Scientist: A tyrosine sits on a strand of our target, the energy transducer TonB from Desulfovibrio, beside a helix that also forms part of the site. How does a nanobody fit against it?

The target sequence is: MENYIHNFMETVRQYWAFASPQGESMACTIDVDVSPDGEIVAYKLIKSSGNKYFDNSALNALVRTQRSGVRLPPPEPLPKGLTIIFNLPKSSRR

The starting nanobody is: QVQLVESGGGLVQAGGSLRLSCAASGRTDDIFAMGWFRQAPGKEREIVGAIFSLDDIIYYADSVRGRVTISRDYAQNTVYLQMNSLKPEDTAVYYCAAGDIGLRLSLKSAEDWDYWGQGTQVTVSS

This is the structural model for those sequences.
């Protein structure tokens, strides 16, 4: 399950674009419903970042992932869906 | 607190074209998605397509793919559905719907869309 969630986020991140004007970190939390065949079928923004453009960009990444036709079947049924945190990282060093 | 008004329905011959409009008014700042649904007699309401805010990402249902175009006028808060090559099976009441960014939205089901218009009839004769 954790490997699936990481792969799901890496896939969605390919469709996510947003730039912070001040470089501050932002985050929003979205519940995502995924069908047994791996299609994103619904979402709910459950915690706003406080920035509507950030929140919109995160939701658009989910819509673009769904629209692309990519399917990521979960290893187990997800009756409660996935809870996804979209973080805007600061310039970080690894 | 969002009102949606459809227009442009009517009777059209098979193979013809029709353009539907949906004007949104009221508190529209938080609308993330606007979409078109249709309901034929005796059937469940089904998605036709949707347009998503800011990037104008567009989704079309497979049953209409290649025959319809969705567009948006942000200045007028209006979404259009251009339908071409109409078939008798396209006969339905067409509904405009909108989804609030802060509420749940189902990308394929009518149940979770927050605001609805009253509908406009489209009838395609053979």
């Amino acid at each position: 399950m954790e490997n699936y969630i990481h792969n799901f986020m890496e896939t969605v991140r390919q469709y996510w674009a947003f730039a912070s004007p001040q470089g501050e970190s932002m985050a929003c939390t979205i519940d995502v419903d995924v069908s047994p065949d791996g299609e994103i079928v619904a979402y709910k923004l459950i915690k706003s970042s406080g920035n509507k453009y950030f929140d919109n960009s995160a939701l658009n990444a989910l819509v673009r992932t769904q629209r692309s036709g990519v399917r990521l079947p979960p290893p187990e049924p997800l009756p409660k869906g996935l809870t996804i945190i979209f973080n805007l990282p600061k310039s970080s060093r690894r | 607190q969002v009102q949606l008004v459809e227009s442009g329905g009517g009777l059209v011959q098979a193979g013809g074209s029709l353009r539907l409009s949906c004007a949104a008014s009221g508190r529209t700042d938080d609308i993330f998605a606007m979409g078109w649904f249709r309901q034929a007699p005796g059937k469940e309401r089904e998605i036709v397509g949707a347009i998503f805010s800011l990037d104008d990402i567009i989704y079309y249902a497979d049953s209409v793919r290649g025959r319809v175009t969705i567009s948006r006028d942000y200045a007028q808060n209006t979404v259009y559905l251009q339908m071409n090559s109409l078939k008798p099976e396209d006969t339905a009441v067409y509904y405009c719907a909108a989804g609030d960014i802060g509420l749940r939205l189902s990308l394929k089901s009518a149940e979770d869309w927050d605001y609805w218009g009253q509908g406009t009839q489209v009838t395609v004769s053979s």

Colleague: That tyrosine is Y43, with residues numbered sequentially rather than by an antibody scheme. The binder's CDR3 runs along its strand, making backbone hydrogen bonds to the target's Y43 and V41, while CDR1 and CDR2 lie against the helix carrying N60, V63 and R64. All structures and binding changes here are computed, reflecting how a model rates each variant's interface, and none is measured.

Scientist: What happens with F32I, D55L, I57E and L105Y together?

Colleague: The design ranks far worse, with no reliable pose, so we keep the starting nanobody. In it, F32 of CDR1 lies between the target's Y43 and the helix, D55 and I57 of CDR2 meet N60 and R64, and L105 of CDR3 rests on Y43. Changing all of these at once leaves the cause unclear.

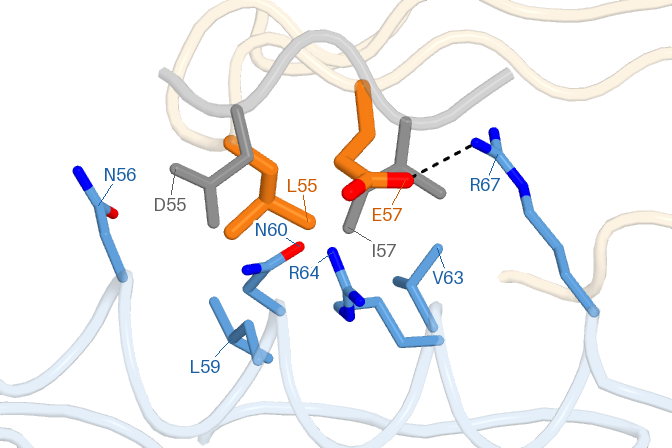
I57E and D55L near the target's N60, V63 and R64, with old side chains gray, new ones orange and target residues blue. Throughout, dashed lines are the polar contacts of just the one model drawn; the description keeps to bonds found in a majority of the models.

Scientist: What about F32Y with D100E?

Colleague: This pair is predicted to improve binding and gives us the working design. The binder's Y32 still touches the target's N56 and L59, and trades contact with Y43 and V63 for hydrogen bonds to the N60 side chain and the helix backbone. Position 100 in CDR3 makes no lasting contact either way, so the added hydroxyl is the likelier cause, though it isn't isolated.

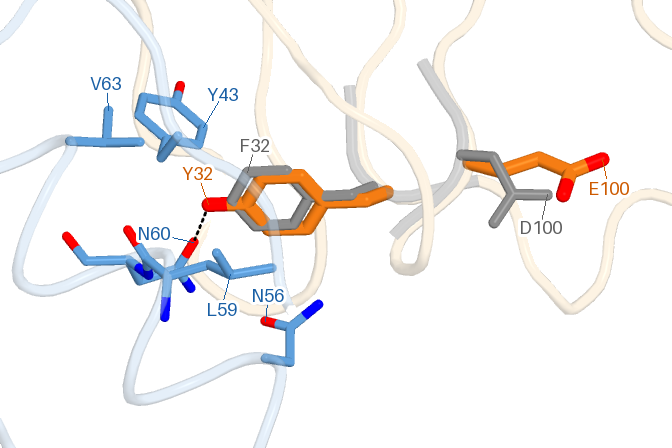
F32Y and D100E, shown with the target's N56, L59 and N60.

Scientist: And adding I58T, L103K, R104W and S106N?

Colleague: Predicted affinity increases greatly, and all four carry forward. In CDR3, R104 had a salt bridge to the target's D33, whereas W104 spreads over D31, D33, A42, Y43 and K44. A broad ring may suit that strand surface better than a charge, but the credit can't be divided. The binder's N106 leans on the target's V41 where serine hydrogen-bonded to its backbone, T58 keeps a backbone bond to R67, and position 103 stays peripheral.

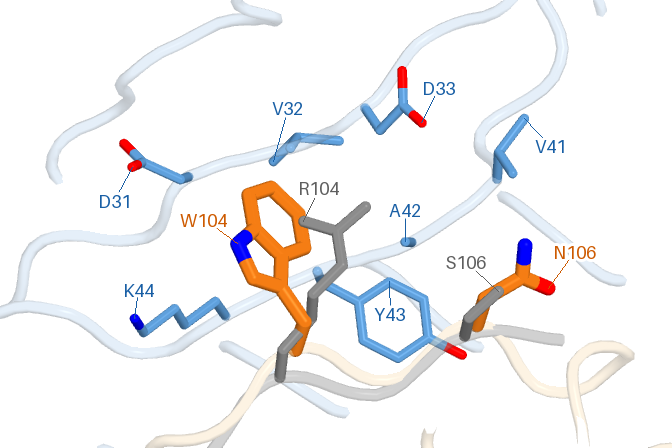
R104W and S106N beside the target's D31, D33, V41, Y43 and K44.

Scientist: How do Y32H and W104F fare?

Colleague: They are predicted to weaken binding sharply, so both are dropped. The binder's H32 hydrogen-bonds to the target's Y43 and N56 instead of N60, and F104 no longer reaches D31. Both rings are smaller, and either loss of reach could matter.

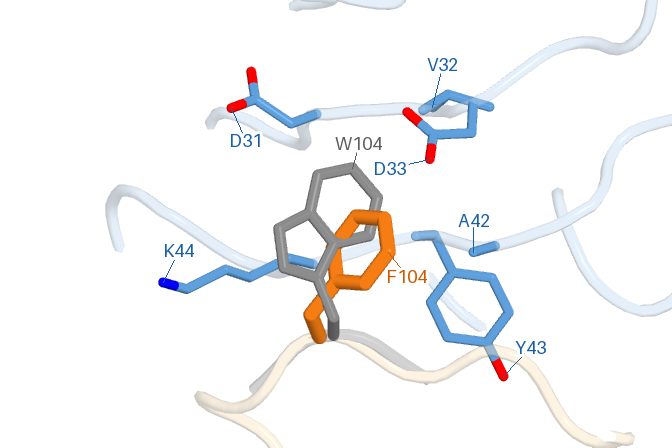
W104F against the target's D31, D33, Y43 and K44.

Scientist: What does L54G do alone?

Colleague: It is predicted to strengthen binding and joins the working design. This CDR2 leucine lay against the target's Y53, N56 and S57, while glycine only grazes N56 and N60. The binder's neighboring D55, however, regains a hydrogen bond to the target's N60. Perhaps losing the bulk lets the loop settle more comfortably on the helix.

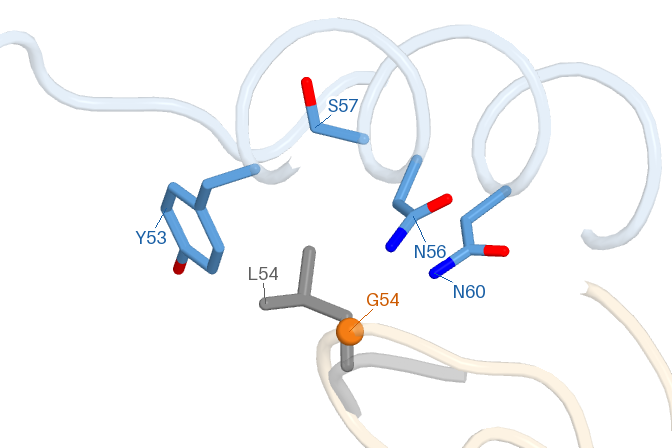
L54G near the target's Y53, N56, S57 and N60.

Scientist: Suppose we make N106T and K108A.

Colleague: That ranks much worse, without a dependable pose, and is set aside. In the working design's CDR3, N106 touches the target's V41 and K108 forms a salt bridge with E39. Alanine cannot supply that charge, although the threonine may also contribute.

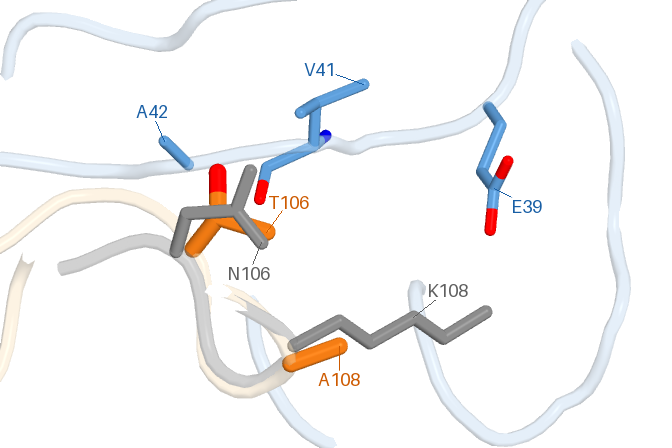
N106T and K108A overlaid on the working design's pose, near the target's E39 and V41.

Scientist: What about Y32Q, G102I, K103W and L105F?

Colleague: Predicted affinity decreases steeply, and we keep none of them. The binder loses its ring against the helix and gains bulk in CDR3, where G102 and K103 only skim the target's strand around K44 and L105 sits on Y43. Crowding is plausible, but there is no trustworthy pose to check.

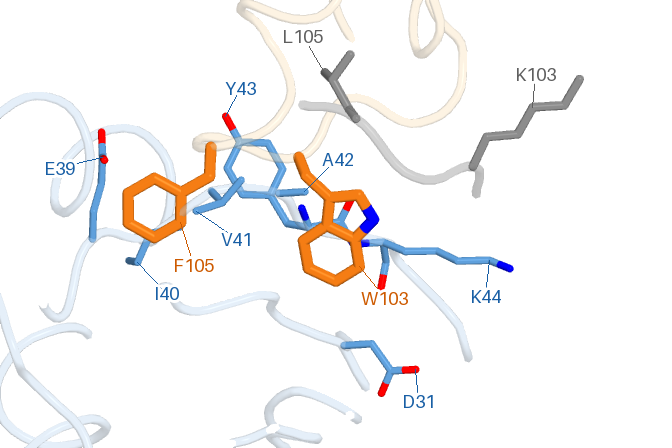
K103W and L105F overlaid on the working design's pose, beside the target's A42, Y43 and K44.

Scientist: And L107I by itself?

Colleague: It ranks about the same, so leucine stays. In the working design this CDR3 residue only brushes the target's V41, Y43 and Q66. Isoleucine sits more firmly on Y43, to no evident benefit.

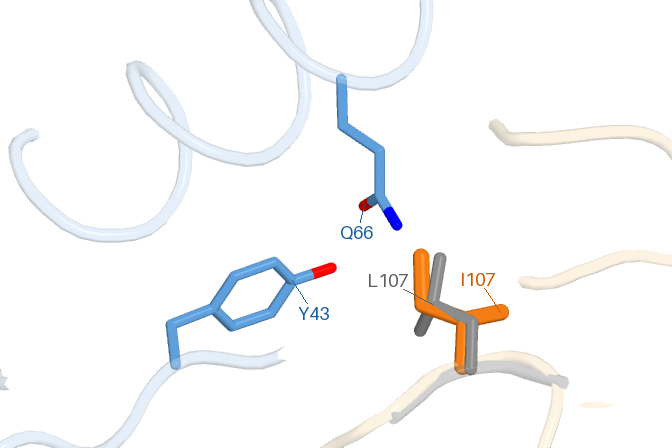
L107I beside the target's Y43 and Q66.

Scientist: How about Y32F with S53N?

Colleague: The pair is predicted to impair binding and isn't kept. The binder's F32 touches the target's L59, N60 and V63 but cannot make tyrosine's hydrogen bonds, and the salt bridge from K108 to the target's E39 also disappears. N53 in CDR2 retains the backbone bond to the target's N60. This fits a useful hydroxyl at position 32, without clearing the asparagine.

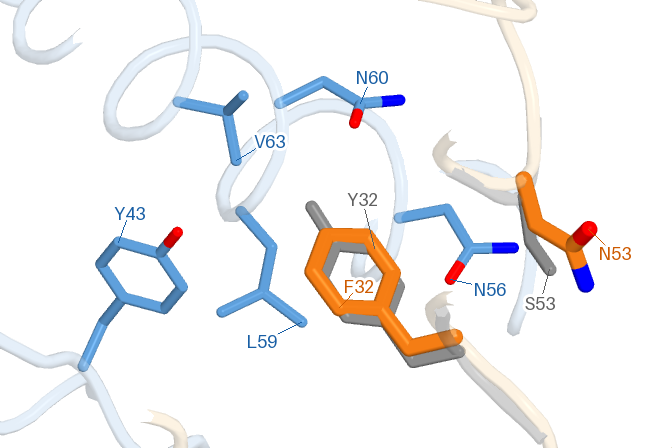
Y32F and S53N with the target's L59, N60 and V63.

Scientist: What do F52Y and S53E give?

Colleague: A far worse ranking, so the working design stands. In CDR2, Y52 stays on the target's V63 and adds a hydrogen bond to Y43, while E53 keeps the backbone bond to N60. Elsewhere, the binder's Y32, N106 and K108 lose the target's N56, V41 and E39, respectively. The larger side chains may disturb how the other loops sit.

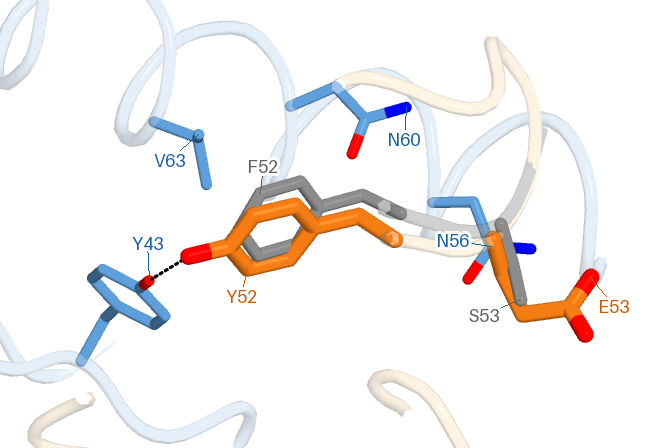
F52Y and S53E near the target's Y43, N60 and V63.

Scientist: And S53T with N106D?

Colleague: They are predicted to weaken binding greatly and are discarded. The pose shifts, and neither new residue holds a steady contact, where the binder's S53 had met the target's N60 and N106 had met V41. The salt bridge to the target's E39 goes too. Either branching at position 53 or a negative charge at 106 could be responsible.

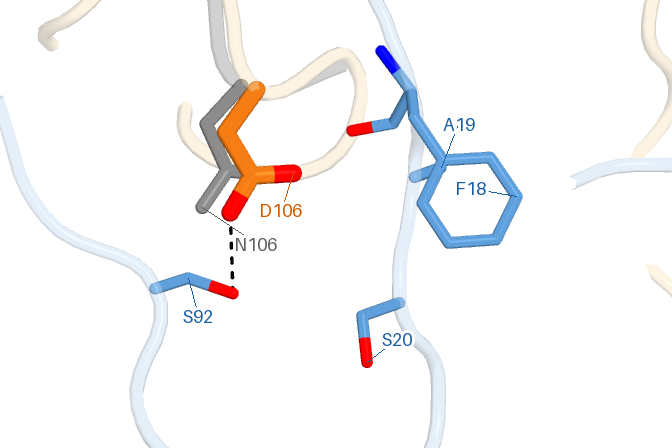
N106D with the earlier binder overlaid on the new pose, showing the target's F18, A19, S20 and S92.

Scientist: What happens with D55N and T58V?

Colleague: Predicted affinity decreases markedly, so neither carries forward. The binder's D55 had a salt bridge to the target's R64 and a hydrogen bond to N60, but neutral N55 hardly reaches the helix. V58 loses the backbone bond to the target's R67, and the binder's Y32 loses its bonds to N60. New contacts with the target's L45, N56 and L59 apparently don't compensate. I suspect the lost charge, though the valine is a candidate too.

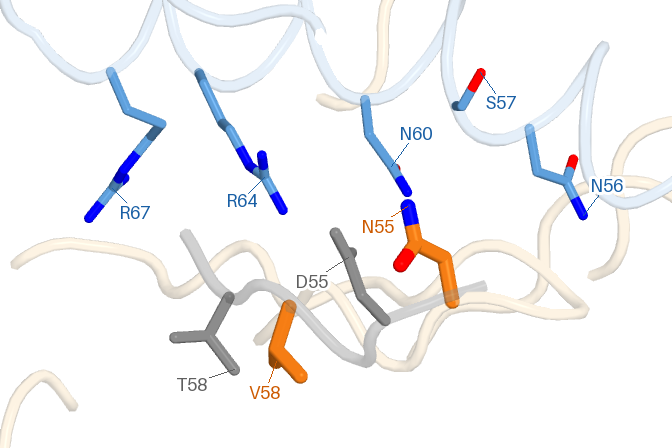
D55N and T58V near the target's N60, R64 and R67.

Scientist: Consider F52Y, G54Y, I101Y and N106W.

Colleague: That design ranks far worse, has no convincing pose and is dropped. In the working design, F52 touches the target's V63, G54 skims the helix, I101 of CDR3 rests on L45 and L59, and N106 meets V41. Every replacement is larger, so the interface may simply lack room.

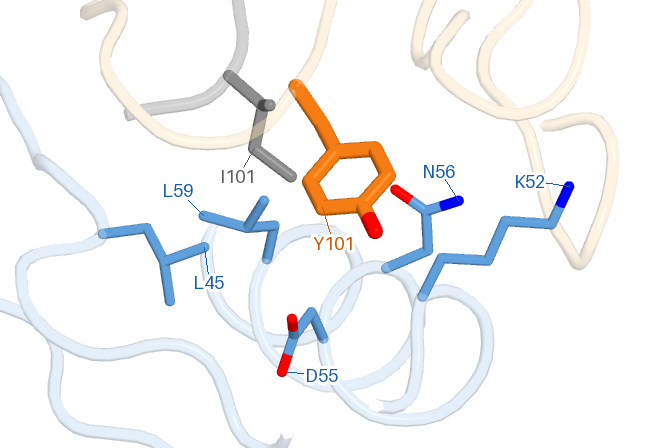
I101Y among the target's L45, K52, N56 and L59.

Scientist: What about just I57V?

Colleague: Predicted affinity is essentially unchanged, and isoleucine remains. Valine in this CDR2 position lies against the same target residues, N60, V63 and R64, suggesting that isoleucine's extra carbon is dispensable.

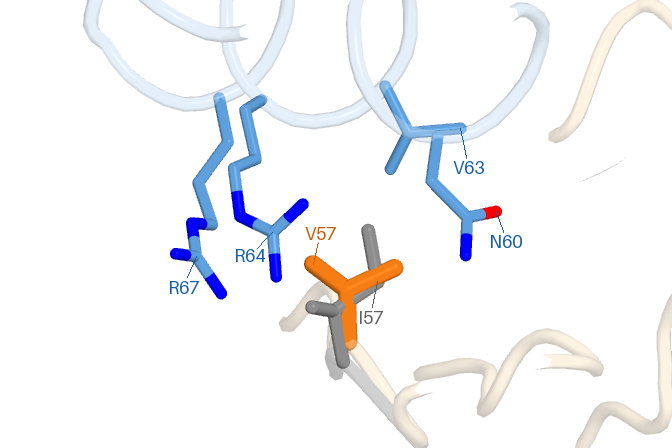
I57V against the target's N60, V63 and R64.

Scientist: And L105I with L107R?

Colleague: They are predicted to impair binding severely, so both leucines stay. The binder's I105 keeps its backbone bond and packing with the target's Y43. R107 even gains a salt bridge to E39 and touches Q66, while the binder's D55 loses its hydrogen bond to the target's N60. These contacts don't readily explain so large a drop.

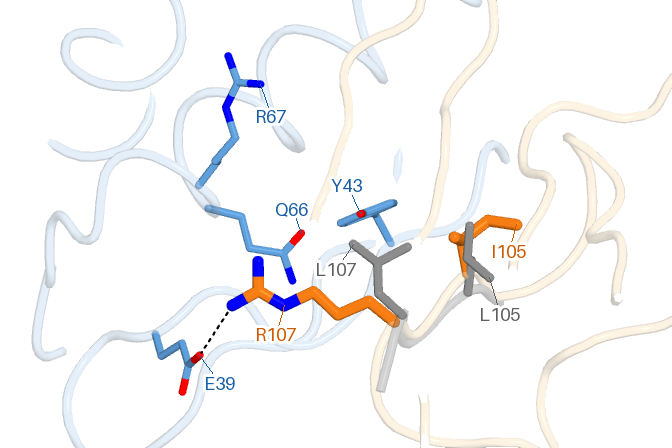
L105I and L107R beside the target's E39, Y43 and Q66.

Scientist: How does I101L compare?

Colleague: It ranks about level with the working design, which keeps isoleucine. Leucine still touches the target's L45 but exchanges L59 for K52, and the binder's D30 gains a salt bridge to that lysine. Either aliphatic shape seems acceptable.

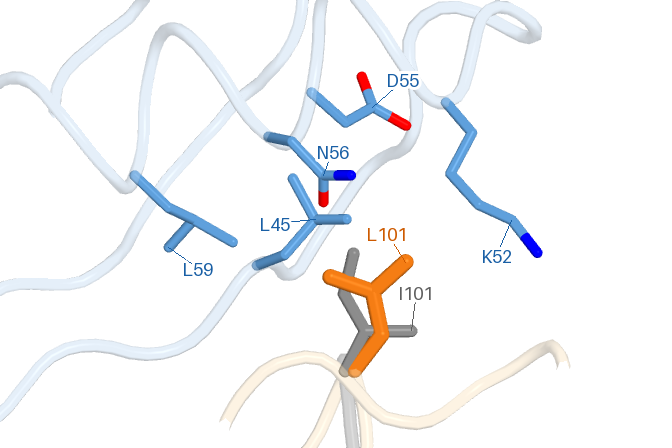
I101L near the target's L45, K52 and L59.

Scientist: What about D29N, D55E, N106D and L107Q?

Colleague: Predicted affinity decreases drastically, no reliable pose emerges, and none is kept. In the working design, D29 of CDR1 makes a backbone bond to the target's K52, D55 pairs with R64, and N106 and L107 lie by V41. Glutamate preserves the charge at binder position 55 but changes its reach. N106D again appears in a poorly ranked design, though never alone.

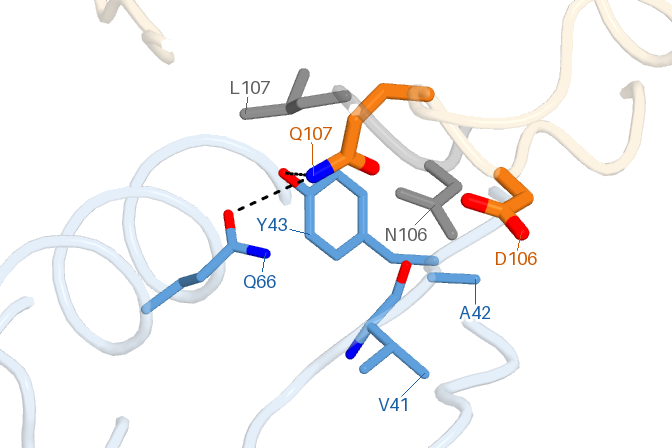
L107Q and N106D near the target's V41, Y43 and Q66.

Scientist: And I57Q on its own?

Colleague: It is predicted to weaken binding dramatically, leaving no credible pose, so isoleucine stays. The binder's I57 covers the target's V63 and parts of N60 and R64. Since valine is tolerated and glutamine isn't, this spot probably needs a compact, branched, nonpolar side chain. That also fits the earlier design containing I57E.

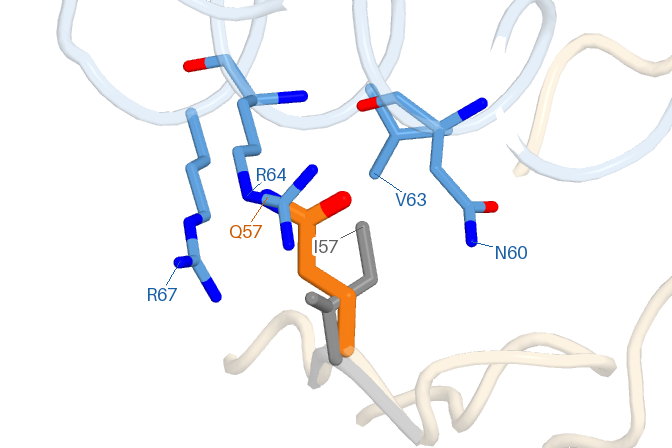
I57Q overlaid on the working design's pose, with the target's N60, V63 and R64.

Scientist: Which design comes out best overall?

Colleague: The one carrying F32Y, L54G, I58T, D100E, L103K, R104W and S106N. It ranks far better than the start and has a confidently predicted interface.

Its sequence is: QVQLVESGGGLVQAGGSLRLSCAASGRTDDIYAMGWFRQAPGKEREIVGAIFSGDDITYYADSVRGRVTISRDYAQNTVYLQMNSLKPEDTAVYYCAAGEIGKWLNLKSAEDWDYWGQGTQVTVSS

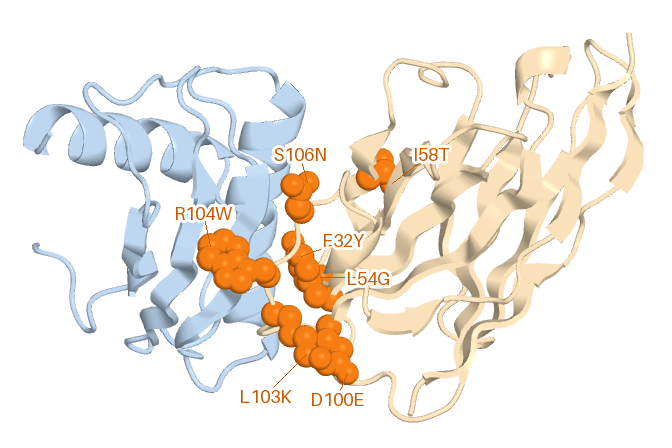
The final complex, with the target pale blue, the binder pale orange and side chains that differ from the start as orange spheres.

Scientist: So what does this target want from a binder?

Colleague: The predictions favor holding both the helix and the strands. At the helix, they favor a tyrosine at binder position 32 that hydrogen-bonds to the target's N60, an aspartate at 55 facing R64, and isoleucine or valine at 57 over V63. Nearby in the binder, glycine beats leucine at 54, and the best design retains F52 and S53.

Along the strands, they favor tryptophan at binder position 104 across the target's D31, D33 and K44, leucine at 105 with its backbone paired to Y43, and lysine at 108 facing E39. Binder positions 101 and 107 accept either leucine or isoleucine.

The clearest thing to avoid is a polar side chain such as glutamine at binder position 57. Designs that shrink the rings at 32 and 104, remove the charge at 55 or 108, put aspartate at 106 or crowd the loops also rank worse, though those warnings come from combined mutations. An extra hydrogen bond or salt bridge is no guarantee of better predicted binding, especially when established contacts are lost elsewhere.